# Shaping a minibinder against a bacterial acyltransferase

Target, a bacterial acyltransferase: MFRLKQFLYRNHYAKSMANSLYVYLIFLFHAVVNWLPGGVRVAFFRILLQQCGRHVFFDHNIYIKLPWLVSIGDSVVLNRGVEIYSDFFSKSMVRIGSGVRLAPNVQIHASGHELDSGEYLHQGAEVVIGSDVWVGASAIILSGVTIGEGCVVAAGSVVTESIPPYSLAAGVPAVVKKSISVVGNEL

Starting binder, 65 residues: SSVEEKRERLEEMLEAMKERAERTGSDRAYAHYGAFKSAARILLANDDQLEDNYEEVVEFYEESQ

Predicted starting complex, target first:
């Protein structure tokens, strides 16, 4: 009992200190890149991201807490204030396809916590944003959600459940409002 | 009609973004063009989708310029 209690106590402090240091360092990284022109800012993010395609633009005030758990395809725009949160312990990924726009202040949470008898349980689950998806301003995407290819998520929506391809979803919680038709291949 | 005017303007914006991307070679311009092209495929497919989303897409275009 005593040895287990001391072990958990010391282990907790070590983890807390390591987490605090990481949060500080990643904050400094973001502060620095926020100063930089967009082309240079993206280049610095590419160093840390798991994958990053061609023709990607990160606007100002982007926050990616665990960049090595984020994968981004080609032709992606992250507008001002977009935030992406993964979970270190569950190693929850955020995968973003090609031709995606995340409007200002969109938040993606591949992280989550549940209380179970007073304990914090890390329960992050992968978030997938399919190709050709348009996510409206201030929408929030929660853990474990897959947004299918060709979807539109209305501004201000909170997506708690996966959305099938070619759907318009809206609301809090978001629900599918209608199917989307797509013009042929080339425009 | 208003819908037809919006379609024509959307096509003009798409072409303008393509020309800007090709002229500048900029990753920013290509990123915006690619994302806009994806949205245009959706909006041009259906009049109701065009009407419902036109203003947001115009705002995206204007911010990209």

The site spans strands and loops of the target, from H55 and F57, past R101, D132 and W134, to V152, L168 and the C-terminal stretch beginning near K178. The binder meets it mainly with helices 2 and 3. All structures and binding effects here are computed, and none has been tested experimentally. Residues belong to the binder unless identified as the target's.

## The face formed by helices 2 and 3

What do R28Q, F36L and A45E do together? R28 lies against target F57, F36 has no steady partner, and A45, in the loop between the helices, touches target V182.

Prediction: little changes, and the starting design is kept. Q28 still meets target F57, L36 reaches target W134 and E45 touches target V183, while S38 loses its hydrogen bond to target G99.

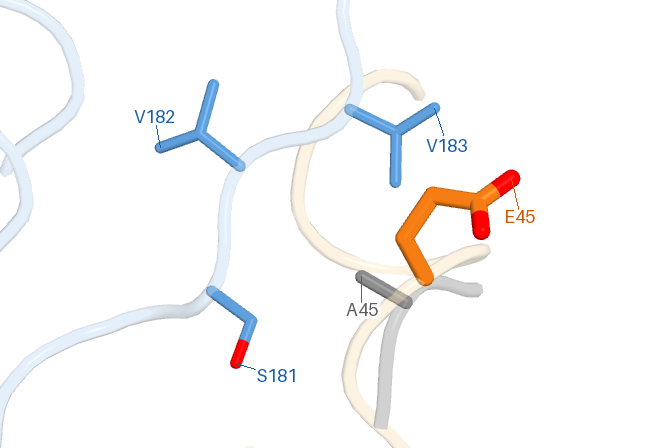
A45E is shown near target S181, V182 and V183, with the old side chain gray, the new one orange and the target blue. Each close-up shows one of several predicted models, with close polar atoms joined by dashes; the text counts only contacts that most of the models share.

How about I42Y with N53F? I42 on helix 2 rests on target G150 and I180, while N53 on helix 3 only grazes target V152.

Prediction: a large gain, and both mutations carry forward. Y42 adds a hydrogen bond to the backbone of target D132, and F53 settles against target W134 and V152. A phenyl ring plausibly suits that nonpolar surface better than an amide, though this pairing cannot separate the mutations.

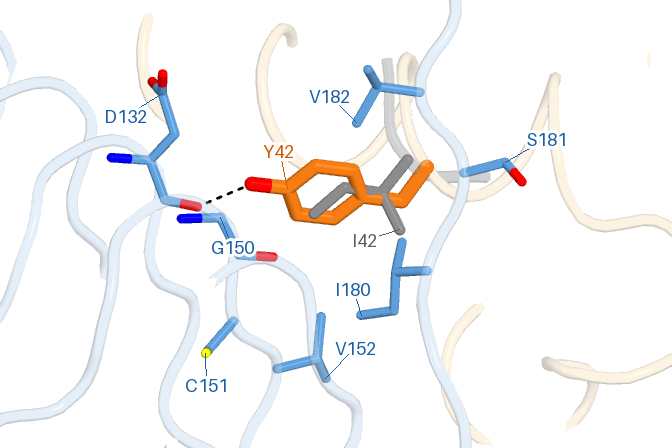
I42Y is shown with target D132, G150, I180 and V182.

What follows from K18R, K37R, S38T and Q49L? Neither lysine has a steady target contact. S38 hydrogen-bonds to target G99 and D132, and Q49 on helix 3 brushes target K178.

Prediction: this candidate outperforms in silico and becomes the best design so far. L49 lies against target L168 and I180, and D48 gains a salt bridge to target K178. T38 keeps the bond to target D132, while the arginines find no steady partner. Leucine's nonpolar contacts may help, but its share is unknown.

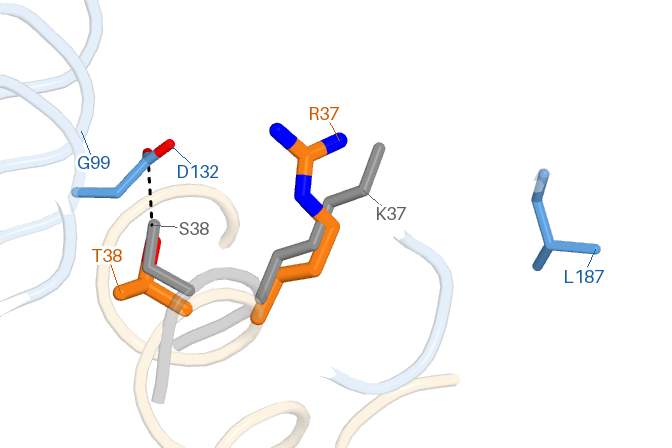
S38T and K37R appear with target G99, D132 and L187.

## Around the connecting loop

Does the design benefit from Y30E, Y42I and N46Q? Y30 touches target H55. Y42 bonds to the backbone of target D132 and contacts target G150, V152, I180 and V182. In the loop, N46 bonds to the backbone of target S181.

Prediction: a large loss, so nothing is kept. E30 still touches target H55, but both hydrogen bonds disappear. Glutamine may be too long for the loop's bond, or position 30 may miss its ring.

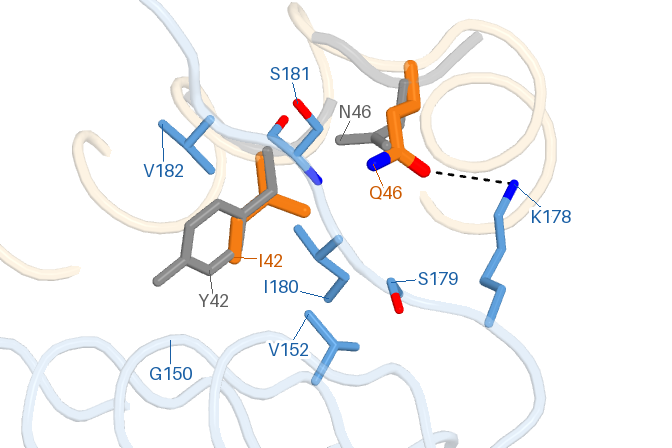
Y42I and N46Q are drawn beside target V152, I180 and S181.

What if Y42I comes with Y30F, T38S and L49Q instead? Besides the contacts of Y42, this involves Y30 on target H55, T38 on target D132, and L49 on target L168 and I180.

Prediction: the candidate underperforms badly in silico and is dropped. No reliable binding arrangement emerges, so contacts cannot identify the cause.

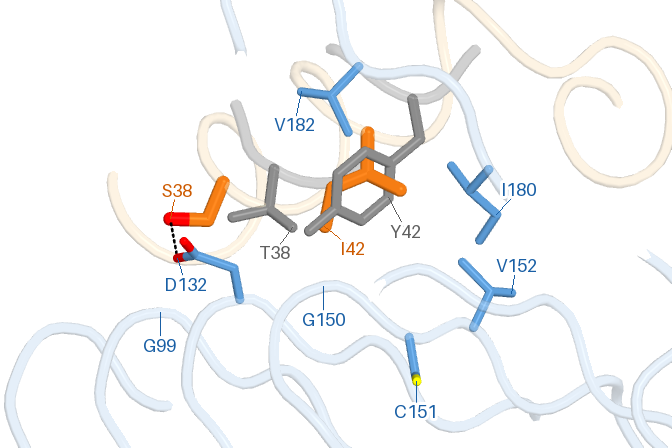
Y42I and T38S are shown with target G99, D132, V152 and I180.

How do R41E, D48E and V57L fare? R41 lightly touches target D132 and the target's tail, D48 pairs with target K178, and V57 rests on target W134.

Prediction: a large loss, with the binder's placement uncertain, and all are discarded. Putting a negative charge near target D132 could cause repulsion, though the other mutations may also contribute.

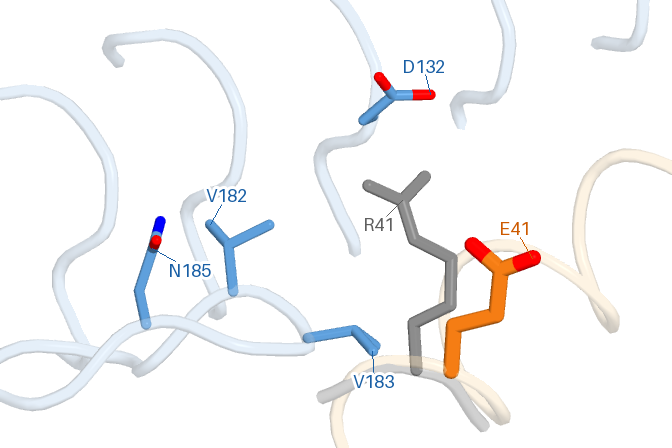
R41E appears beside target D132, V182, V183 and N185.

What happens with R28Y and F53V? R28 touches target F57, and F53 now sits against target V152, A154 and L168.

Prediction: the pair underperforms by a wide margin in silico and is set aside. Y28 still meets target F57, but V53 has no steady contact. Valine is probably too short to reach the patch that phenylalanine covers.

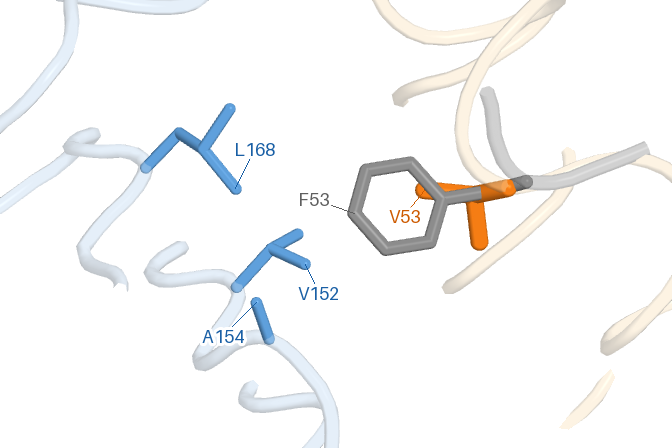
F53V is drawn with target V152, A154 and L168.

What does A45G do alone? The loop's alanine touches target S181, V182 and V183.

Prediction: a large loss, so alanine stays. G45 only skims target V183, and D48 fits less closely against target K178. In this design, removing the methyl group may cost both packing and loop stiffness.

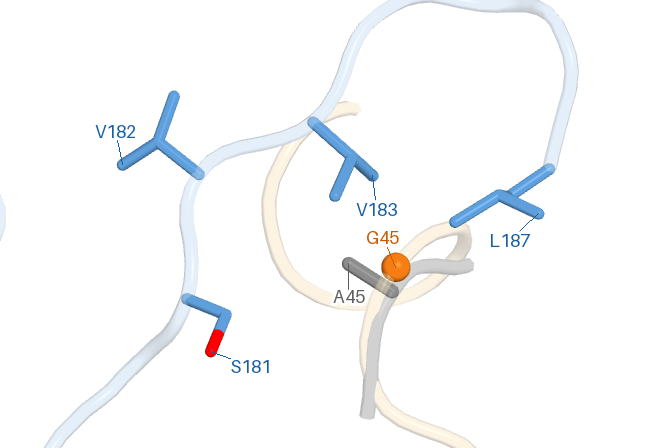
A45G is shown near target S181, V182, V183 and L187.

And Y42I alone? The tyrosine bonds to the backbone of target D132 and lies among target G150, V152, I180 and V182.

Prediction: isoleucine outperforms tyrosine in silico and is carried forward. I42 gives up the bond but still meets target V152 and I180. Meanwhile R41 gains a backbone hydrogen bond with target V183, and A35 reaches target V77. The smaller side chain may let helix 2 seat better. This suggests that N53F drove the earlier gain, and that the losses involving Y42I came from its companions.

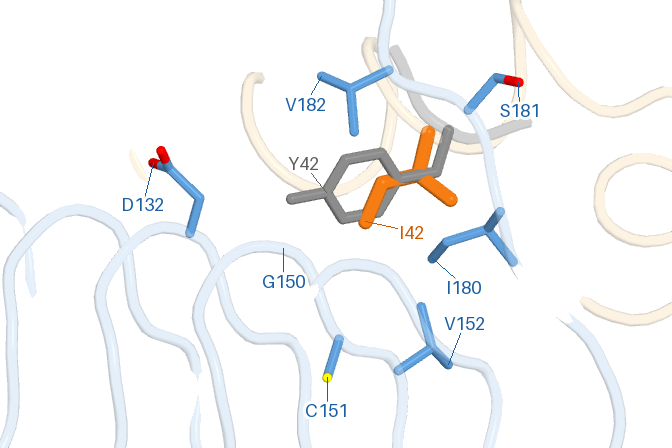
Y42I appears with target D132, G150, V152 and I180.

What comes of combining Y30W, F36I and A45G? Y30 rests on target H55, F36 grazes target W134, and A45 touches target S181, V182 and V183.

Prediction: a gain, and all three join the best design so far. W30 stays on target H55, I36 has no steady partner, and G45 makes only faint contact. R41 bonds to the backbone of target L187 instead of target V183, and E56 lies against target W134. The contacts do not explain why glycine is now tolerated; its companions or the restored I42 may compensate.

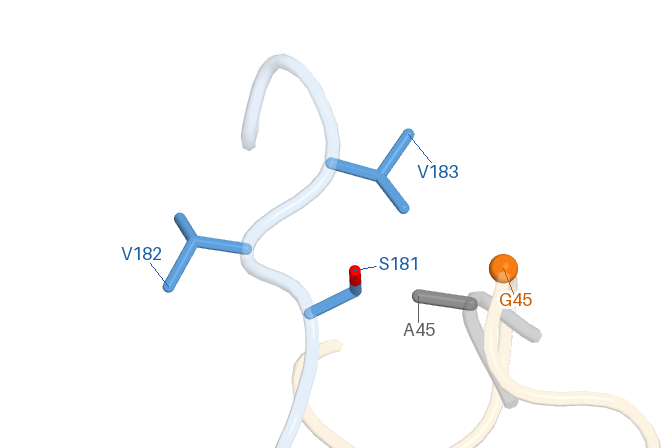
A45G is drawn beside target S181, V182 and V183.

## Across the target's strands

How does the design respond to W30E, T38R and L49F? W30 touches target H55, T38 bonds to the backbone of target G99 beside target D132 and V133, and L49 contacts target L168, K178 and I180.

Prediction: it underperforms severely in silico, without a dependable pose, and the mutations are dropped. Arginine and phenylalanine may crowd their sites. Glutamate at position 30 again accompanies a loss, but is never tested alone.

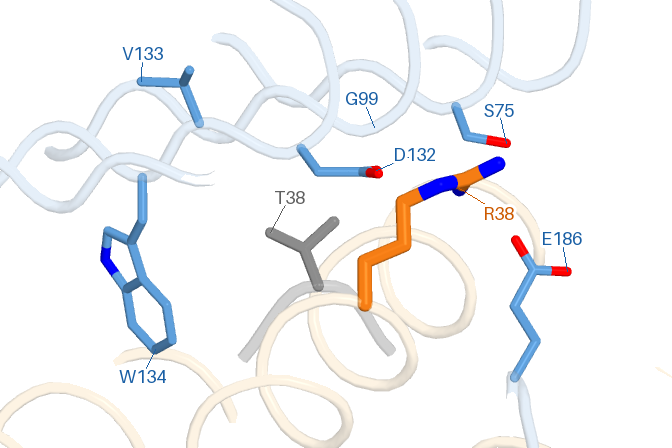
T38R is shown with target G99, D132, V133 and W134.

What about L49R and F60V, both on helix 3? L49 lies on target L168, K178 and I180, and F60 on target V77, R101 and W134.

Prediction: a large loss, and neither is kept. R49 makes a backbone hydrogen bond with target K178 but loses leucine's packing, and V60 no longer reaches target V77. Reduced nonpolar contact is the likely cost.

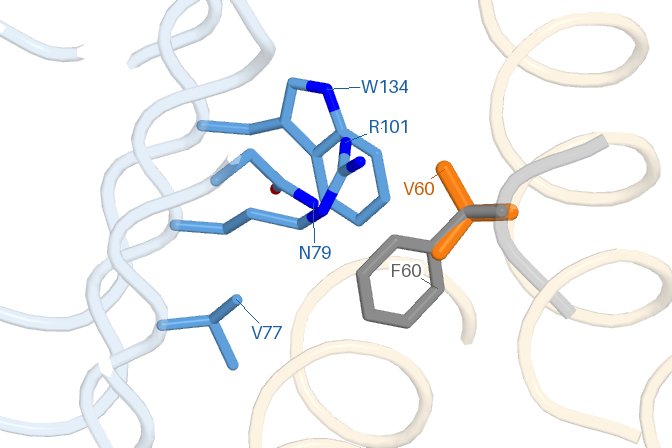
F60V appears beside target V77, R101 and W134.

What is the effect of D27M and E56L? D27 touches target H55, while E56 forms a salt bridge with target R101 and a hydrogen bond with target W134.

Prediction: the candidate falls far short in silico and is discarded, with no trustworthy complex. Leucine can make neither of glutamate's polar bonds, a plausible cause, although D27M may share the blame.

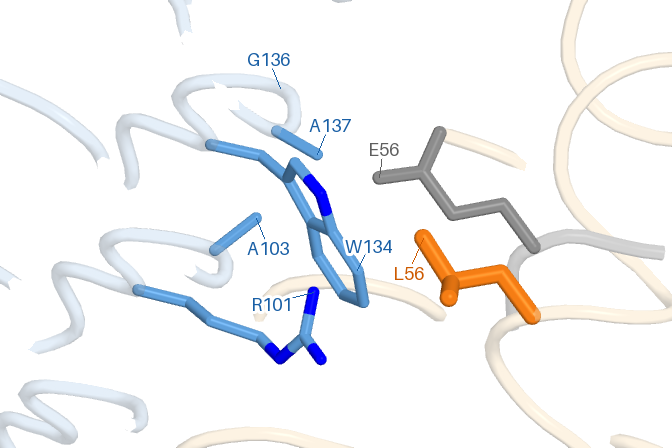
E56L is drawn with target R101, A103 and W134.

Where do D27E, A35R, R41Q and F53Y lead? D27 touches target H55 and A35 target R101. R41 pairs with target D132 and bonds to target L187, while F53 covers target V152, A154 and L168.

Prediction: a large loss and an unresolved pose, so none carries forward. Possible causes include repulsion between R35 and target R101, the missing salt bridge at position 41, and a hydroxyl in a nonpolar patch.

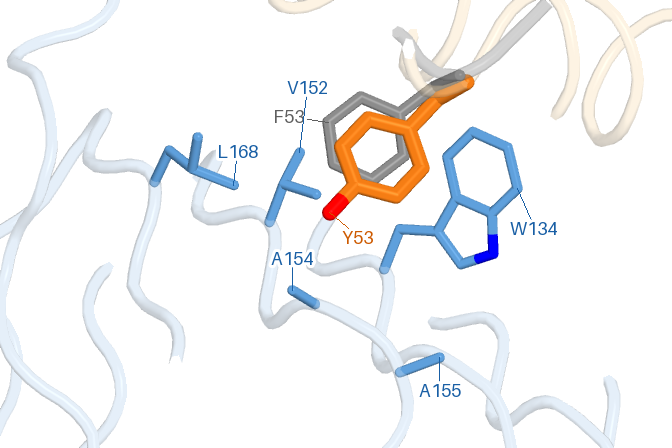
F53Y is shown near target W134, V152, A154 and L168.

How do A31V and F53I compare with the best design so far? A31 nestles against target V56 and F57, and F53 against target V152, A154 and L168.

Prediction: they underperform heavily in silico, give no reliable placement and are dropped. Valine may be too bulky at position 31, or isoleucine may lack the ring's reach.

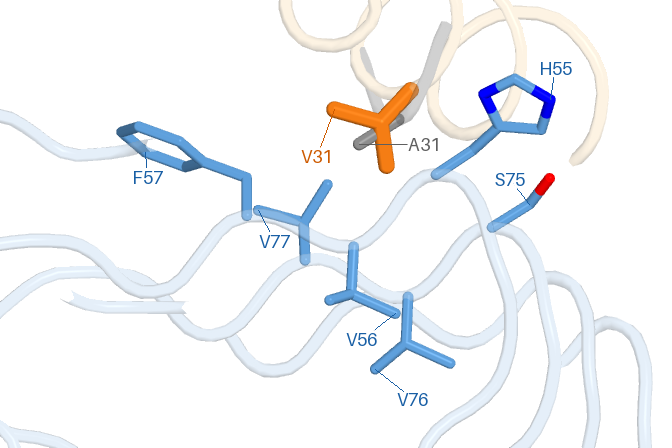
A31V appears with target H55, V56, F57 and V77.

## The whole interface

The best design overall carries K18R, Y30W, F36I, K37R, S38T, A45G, Q49L and N53F. It shows a large predicted gain over the start, with a confidently modeled interface.

Final binder: SSVEEKRERLEEMLEAMRERAERTGSDRAWAHYGAIRTAARILLGNDDLLEDFYEEVVEFYEESQ

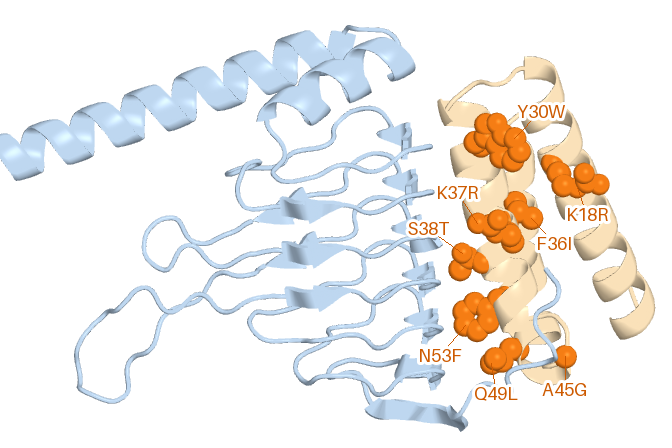
The final complex shows the target in pale blue and the binder in pale orange, with side chains that differ from the start as orange spheres.

On helix 3, the predictions favor nonpolar side chains with enough reach: leucine at 49 for target L168 and I180, phenylalanine at 53 for target V152, A154 and L168, and phenylalanine at 60 for target V77 and W134. Acidic D48 and E56 complement target K178 and R101.

On helix 2 and the loop, they favor an aromatic ring at 30 beside target H55, small residues at 31, 35 and 38, arginine at 41 for target D132, and asparagine at 46 for the backbone of target S181. Isoleucine over tyrosine at 42 rests on a direct comparison, while the other preferences are inferred from combined mutations.

The predictions argue against shrinking the phenylalanines, removing the charge pairs or crowding the close-fitting positions, and they support glycine at 45 only alongside other changes.